# Fitting a nanobody to a bacterial endonuclease domain

How can a binder cover greasy side chains while satisfying the polar groups among them? On this bacterial endonuclease domain-containing protein, the site spans a helix and a neighbouring strand that mix hydrocarbon with hydroxyls and charges.

Target sequence: MTGAEKVLWRRLRGNQVGGLHFRRQQIIQGFIVDFYCDSAALAIEVDGDIHLSTQEYDRDRDRSIEGLGIRVLRFSNEQVQRDIEAVLISITTAAIDAPP

Starting nanobody: EVQLQESGGGLVQAGGSLRLSCAASGSTISNYLMGWYRQAPGKQREVVAVISSRGGSNYVDSVKGRFTISRDNAKNTVYLQMNSLKPEDTAVYYCNVIAGRYAGDFEWGKGTLVTVSS

Here is the predicted structure of the unmutated complex.
């Protein structure tokens, strides 16, 4: 788990953000997502330098997850480390769009 | 890709108001989480407001109660109403997508300069 992932988890754990329950490293369709909230149908990815692998893999992975009605949010390491308030309001705002 | 054009900036005295617009072309933005960012001189670009595809909104604490983000999906446009402006709001303002599955596919516009004098 990267430094940025640790920073974000520290803020998400224990339902601290809007009462949303996040799990770490959730398996969805054989893919591991960094954080997942079932009630909001929301998957969170924190992209690091080691994710320089192909855009094609990421696109196919995200399409598979989104085919289940799950929205994928991507944040850079820098956004999480330097603008965590903005990351959190983005997450809570995305949760507003969750299907009933 | 999507091209974004910000407008509505200018020089205003403290306590004043401005309305910023962000027109998108090249693709429809109606299904995206959109936001306004600002970049003050010598600082990193930061999000100040976020709006969902269904119109829900949130703000960073420093602008809450003073700024209102809105969208008009028929015009492919996002707005920022800025009231009770302070000198610390001085920055170049940009719009962009927030944390979509392909967020890096959007190009940054040139931004619109807001200068708030005391």
């Amino acid at each position: 788990m990267t430094g940025a992932e640790k920073v974000l988890w520290r803020r998400l754990r224990g339902n601290q953000v809007g009462g949303l329950h996040f799990r770490r490293q959730q398996i969805i369709q054989g893919f591991i997502v960094d954080f997942y909230c079932d009630s909001a149908a929301l998957a969170i990815e924190v992209d690091g330098d080691i994710h320089l692998s192909t855009q094609e893999y990421d696109r196919d992975r995200d399409r598979s997850i989104e085919g289940l009605g799950i929205r994928v949010l991507r944040f850079s390491n820098e956004q999480v480390q330097r603008d965590i308030e903005a990351v959190l309001i983005s997450i809570t705002t995305a949760a507003i769009d969750a299907p009933p | 890709e999507v091209q974004l054009q910000e407008s509505g900036g200018g020089l205003v005295q403290a306590g004043g108001s401005l309305r910023l617009s962000c027109a998108a072309s090249g693709s429809t933005i109606s299904n995206y989480l959109m936001g306004w960012y600002r970049q003050a001189p010598g600082k990193q670009r930061e999000v100040v407001a976020v709006i969902s595809s269904r119109g829900g909104s949130n703000y960073v604490d420093s602008v809450k109660g003073r700024f209102t983000i809105s969208r008009d999906n028929a015009k492919n446009t996002v707005y920022l109403q800025m009231n009770s402006l302070k000198p610390e709001d001085t920055a170049v303002y940009y719009c962009n997508v927030i944390a979509g599955r392909y967020a890096g596919d959007f190009e940054w516009g040139k931004g619109t300069l807001v200068t708030v004098s005391s």

All structures and binding outcomes here come from computation, not experiment. Numbering is sequential along each chain, without an antibody scheme. Mutations always belong to the binder, and each candidate modifies the baseline, the best design so far.

## Candidate 1

In CDR2, S57 grazes target T93, while N58 rests on target I89 and hydrogen-bonds to T92 and T93. Are S57T and N58F likely to harm binding?

Prediction: Yes, likely very harmful. No reliable pose emerges. Phenylalanine cannot replace asparagine's hydrogen bonds, which may contribute.

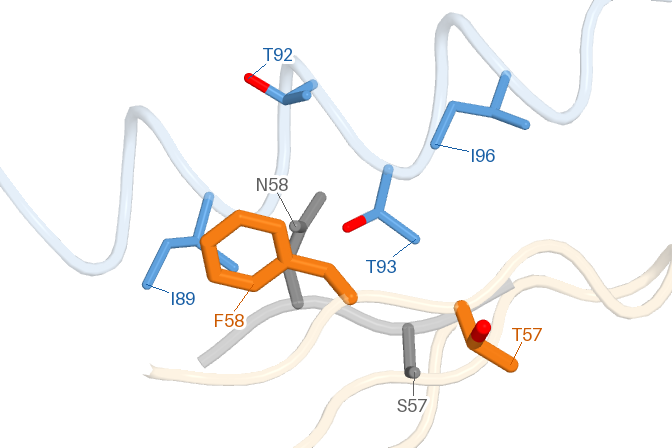
N58F and S57T near target I89, T92 and T93, with old side chains gray, new ones orange and target residues blue. These views use one predicted model apiece and draw its polar contacts as dashes; the text follows the consensus of the predictions, so the two can differ.

## Candidate 2

I51 in CDR2 brushes target T93, and G100 in CDR3 brushes target V72 and R74. Do I51K and G100E make a better binder?

Prediction: No, they are on par, so the baseline stays. Both new side chains remain peripheral, and E100 forms no salt bridge with target R74.

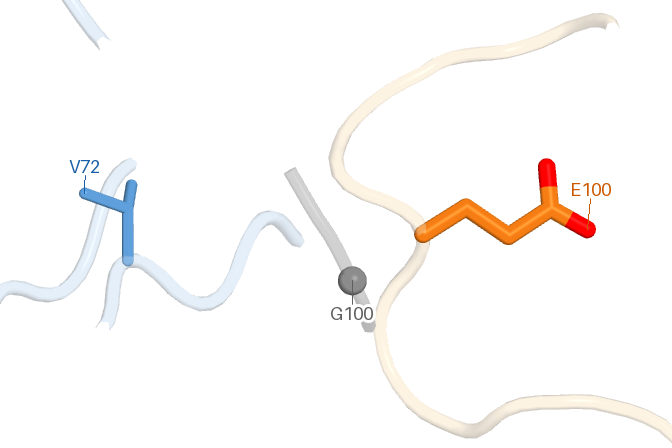
G100E beside target V72.

## Candidate 3

L33 in CDR1 lies against target T93 and A94, while D105 in CDR3 has no lasting contact. What do L33Y and D105I mean for target engagement?

Prediction: Probably stronger engagement, and this becomes the baseline. The pose shifts. Y33 keeps leucine's partners, reaches target L73 and hydrogen-bonds to D97, while I105 skims target L52 and Q79. The ring's reach plausibly helps, though neither mutation is tested alone.

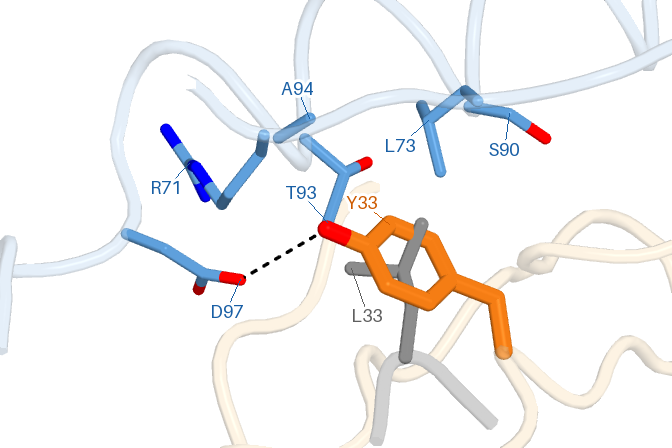
L33Y among target L73, T93, A94 and D97.

## Candidate 4

Y59 in CDR2 grazes target I89. In CDR3, A99 sits against target L73 and F75, and I105 skims L52 and Q79. Do Y59R, A99R and I105F weaken or strengthen association?

Prediction: They weaken it greatly, leaving no credible pose. A long, charged arginine probably suits alanine's hydrophobic niche poorly.

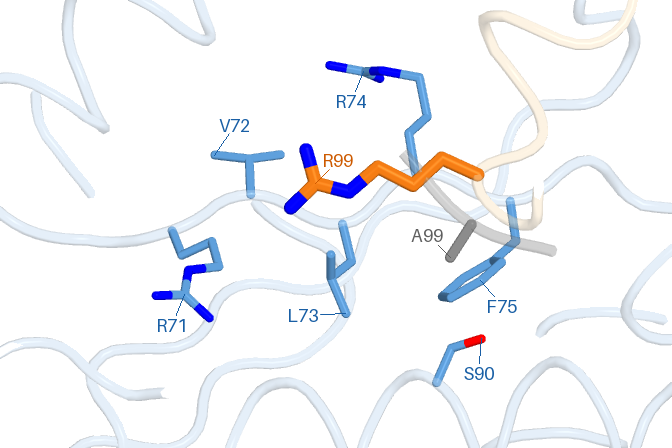
A99R near target L73 and F75.

## Candidate 5

V50 in CDR2 contacts target I89 and T93, and F106 in CDR3 contacts target L52. Might V50F and F106Y make a weaker binder?

Prediction: Yes, much weaker, with no dependable pose. A ring at 50 may crowd the helix, although the added hydroxyl at 106 could also matter.

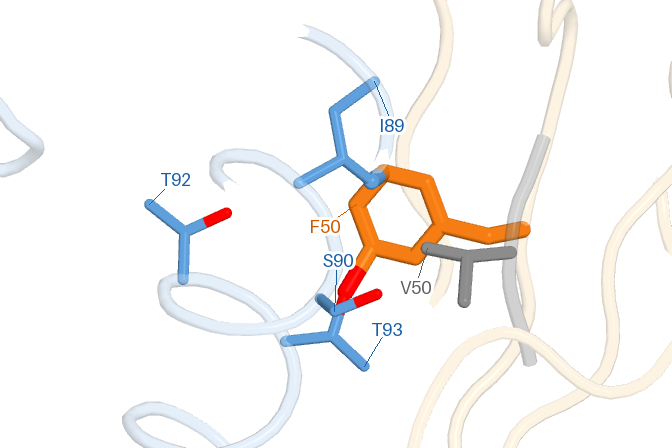
V50F beside target I89 and T93.

## Candidate 6

Y32 in CDR1 brushes target L52, and the backbone of G104 hydrogen-bonds to target Q79. Do Y32F and G104Q make the binder stickier?

Prediction: No, less sticky. F32 has no steady partner, and Q104 loses the hydrogen bond. Glycine may allow a backbone shape that glutamine resists.

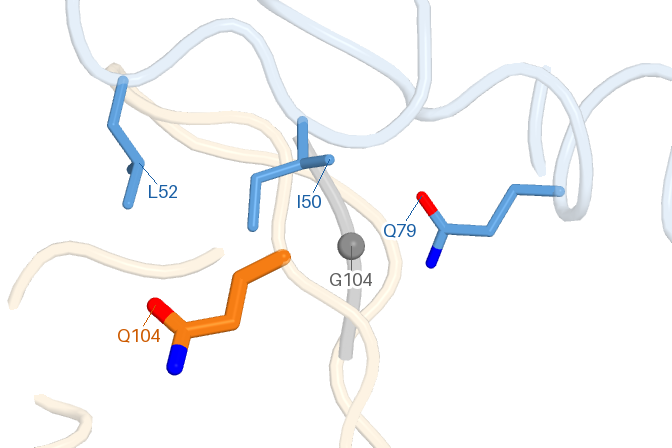
G104Q near target I50, L52 and Q79.

## Candidate 7

A99 contacts target L73 and F75, G100 now pairs backbone to backbone with target R74, and G104 bonds to target Q79. Are A99P, G100R and G104Y likely to harm binding?

Prediction: Yes, likely very harmful. No trustworthy pose results. Adding proline and removing two glycines may prevent CDR3 from following the strand.

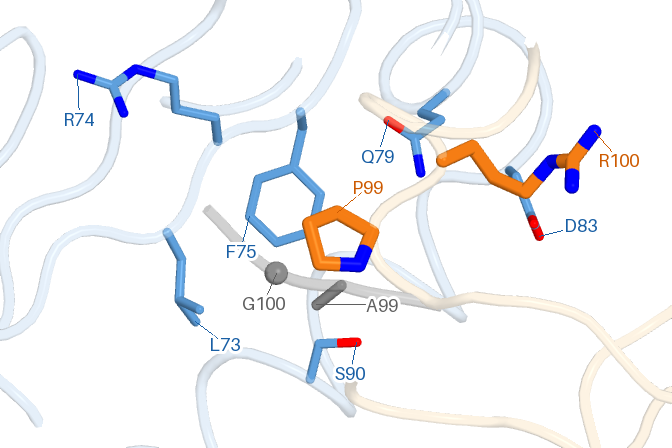
G100R and A99P, laid onto the baseline's pose, near target L73, R74 and F75.

## Candidate 8

Y33 touches target L73, T93 and A94 and bonds to D97. Y59 grazes target I89, and G100 pairs with target R74. Do Y33P, Y59F and G100I make a better binder?

Prediction: No, a far poorer one, without a convincing pose. Proline cannot match tyrosine's reach, and branched isoleucine may strain CDR3.

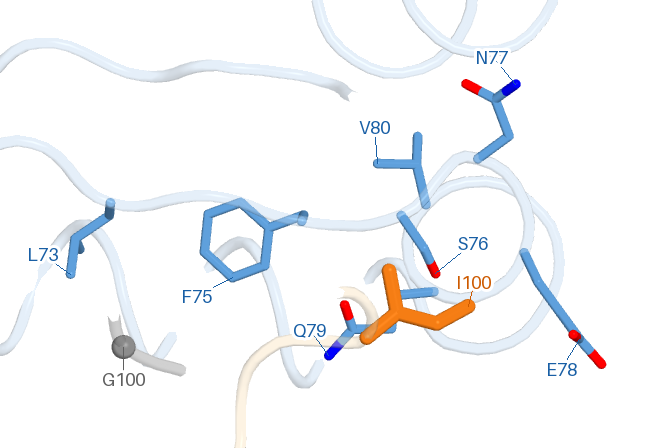
G100I, laid onto the baseline's pose, near target L73 and F75.

## Candidate 9

G100 pairs with target R74, while Y102 in CDR3 leans on target L52 and Q55. What do G100E and Y102R mean for engagement?

Prediction: Probably weaker engagement. E100 preserves the backbone bond, R102 only brushes target R74, and Y33 switches its hydrogen bond from target D97 to R71. G100E was tolerated earlier, but in another pose, so the cause is uncertain.

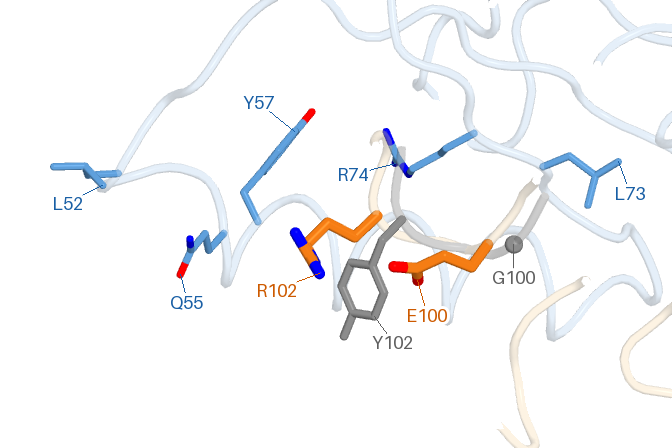
Y102R and G100E near target L52, Q55 and R74.

## Candidate 10

G56 in CDR2 skims target T93 and D97. N58 contacts target I89 and T93 and bonds to T92, while A103 in CDR3 nestles against target R74, F75 and S76. Do G56K, N58L and A103T weaken or strengthen association?

Prediction: They weaken it. K56 and L58 both reach target I96, but the bond to T92 disappears and T103 loses target S76. Extra packing may not repay the lost polar pairing.

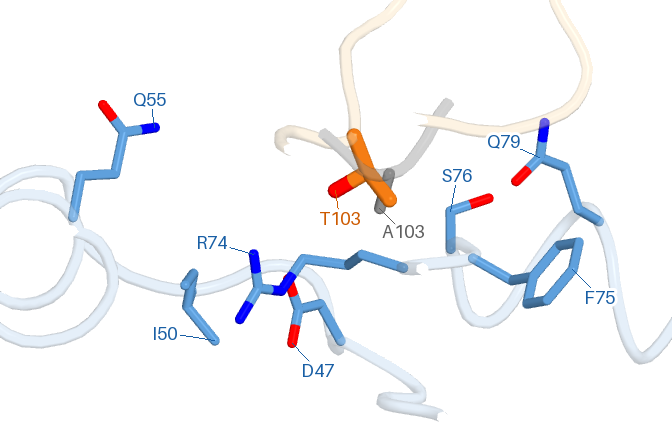
A103T beside target R74, F75 and S76.

## Candidate 11

R54 in CDR2 touches target D97 and P100 and bonds to A98's backbone, but lies near positively charged R71. G56 skims target T93 and D97, and Y102 leans on target L52 and Q55. Might R54G, G56S and Y102K make a weaker binder?

Prediction: Not weaker; stronger, in fact, and this becomes the baseline. S56 hydrogen-bonds to target D97, while G54 and K102 make only glancing contact. The new bond and relief from charge repulsion may outweigh the lost contacts.

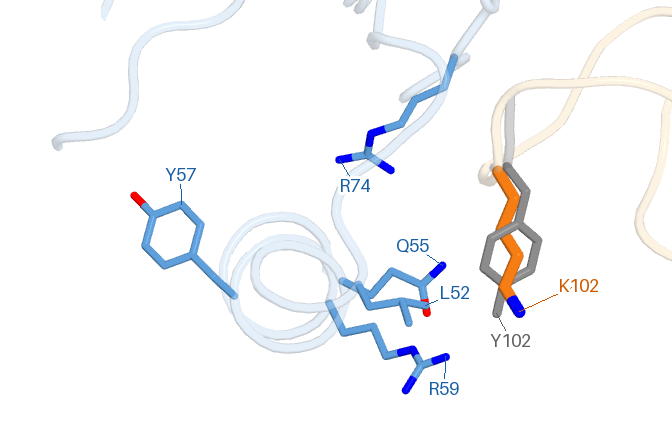
Y102K near target L52, Q55 and R74.

## Candidate 12

S56 bonds to target D97, while I98 in CDR3 touches target A86 and bonds through its backbone to Q79. Do S56T and I98L make the binder stickier?

Prediction: Yes, stickier, and both carry into the baseline. L98 retains isoleucine's contacts. T56 keeps its bond and adds packing against target T93 and I96, plausibly through its extra methyl. N58 gains a bond to target T93, while Y33 loses its bond to D97, which therefore seems dispensable.

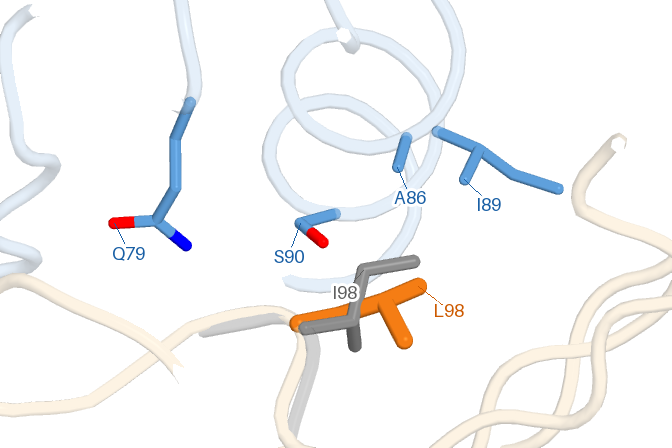
I98L near target Q79 and A86.

## Candidate 13

A99 contacts target L73 and F75, and A103 contacts target D47, R74, F75 and S76. Are A99L and A103P likely to harm binding?

Prediction: Yes, likely harmful. Both keep their partners, but G100 loses its bond to target R74, and Y33 leaves target L73 and S90. The added bulk may push the loop off the strand.

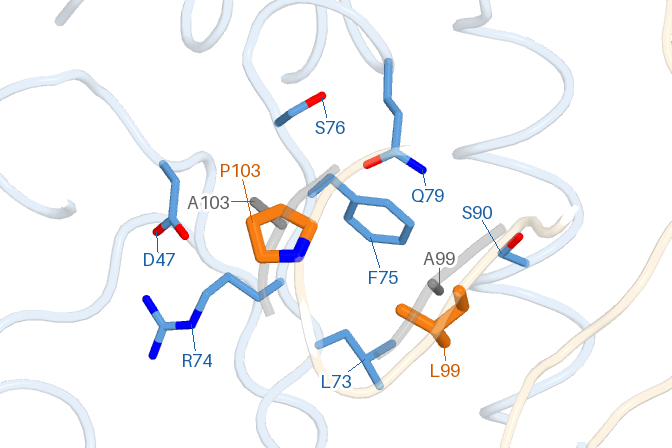
A103P and A99L beside target L73, R74 and F75.

## Candidate 14

Y33 spans target L73, S90, T93 and A94. A103 sits against target D47 and R74 through S76, and G104 bonds to target Q79. Do Y33N, A103I and G104S make a better binder?

Prediction: No, a far poorer one, with no reliable pose. Losing the ring while enlarging two small loop residues could spoil the fit in several places.

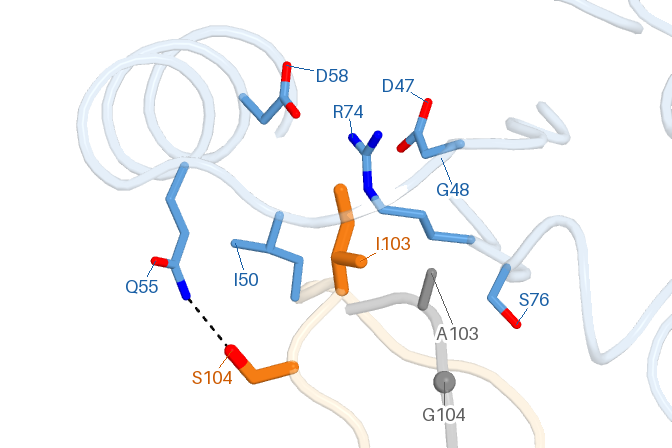
A103I and G104S near target D47, R74 and S76.

## Candidate 15

A103 rests against target D47 and R74 through S76, and I105 against target Q79. What do A103G and I105F mean for engagement?

Prediction: Probably weaker engagement. F105 extends to target E78 and D83, but G103 makes only faint contacts. Alanine's methyl seems to fill useful space, and a ring may gain little beside acidic residues.

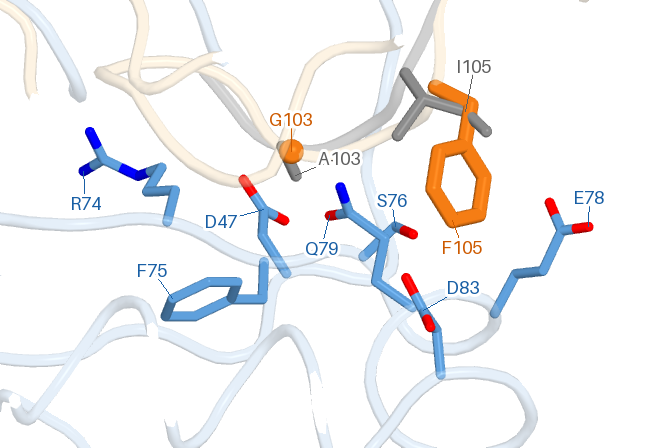
A103G and I105F near target F75, Q79 and D83.

## Candidate 16

T56 touches target T93 and I96 and bonds to D97, while G100 pairs with target R74. Do T56V and G100T weaken or strengthen association?

Prediction: They weaken it. T100 preserves the backbone pairing, but V56 loses target T93 and the bond to D97. Valine resembles threonine without its hydroxyl, making that group a likely factor.

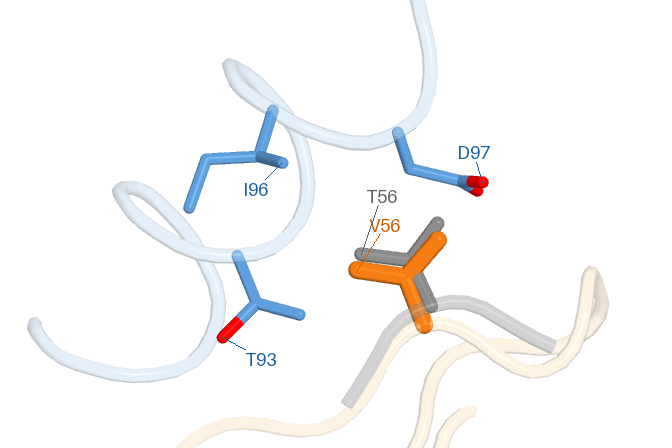
T56V beside target T93, I96 and D97.

## Candidate 17

S52 in CDR2 hydrogen-bonds to target D97, and A99 contacts target L73 and F75. Might S52D and A99V make a weaker binder?

Prediction: Yes, much weaker, with no credible pose. Aspartate probably repels target D97, and valine may crowd the strand.

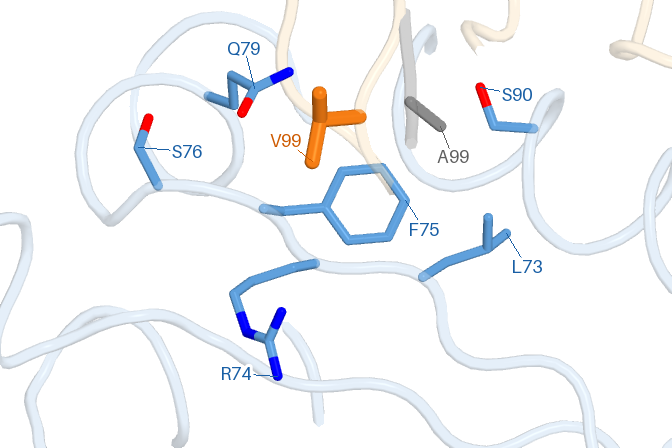
A99V, laid onto the baseline's pose, near target L73 and F75.

## What this target wants

Candidate 12 is the best overall, with a confidently modelled interface and far better predicted binding than the start. It carries L33Y, R54G, G56T, I98L, Y102K and D105I.

Final sequence: EVQLQESGGGLVQAGGSLRLSCAASGSTISNYYMGWYRQAPGKQREVVAVISSGGTSNYVDSVKGRFTISRDNAKNTVYLQMNSLKPEDTAVYYCNVLAGRKAGIFEWGKGTLVTVSS

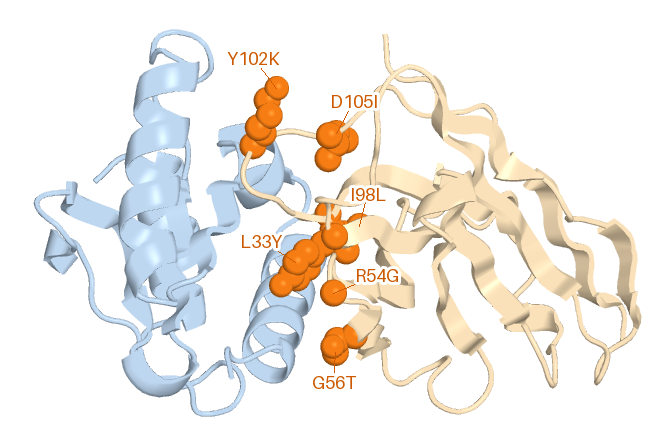
The final complex, with the target pale blue, the binder pale orange and side chains that differ from the start as orange spheres.

Along the helix, the predictions favor compact hydrophobic residues, binder V47, V50 and L98, over target A86 and I89, with Y33 bridging to the strand. Polar groups find short polar partners: binder S52 and T56 for target D97, and N58 for target T92 and T93. Framework Y37 also bonds to target D83.

Along the strand, they favor alanine at binder 99 and 103 and glycine at 100 and 104, with backbone bonds to target R74 and Q79. Binder R101 adds a salt bridge to target E66.

Because mutations came in groups, individual effects remain inferences. Still, the predictions argue against enlarging those small CDR3 residues, stripping the methyl from 103, putting a ring at 50, placing an acid beside target D97, or replacing the polar side chains at 56 and 58 with hydrocarbon.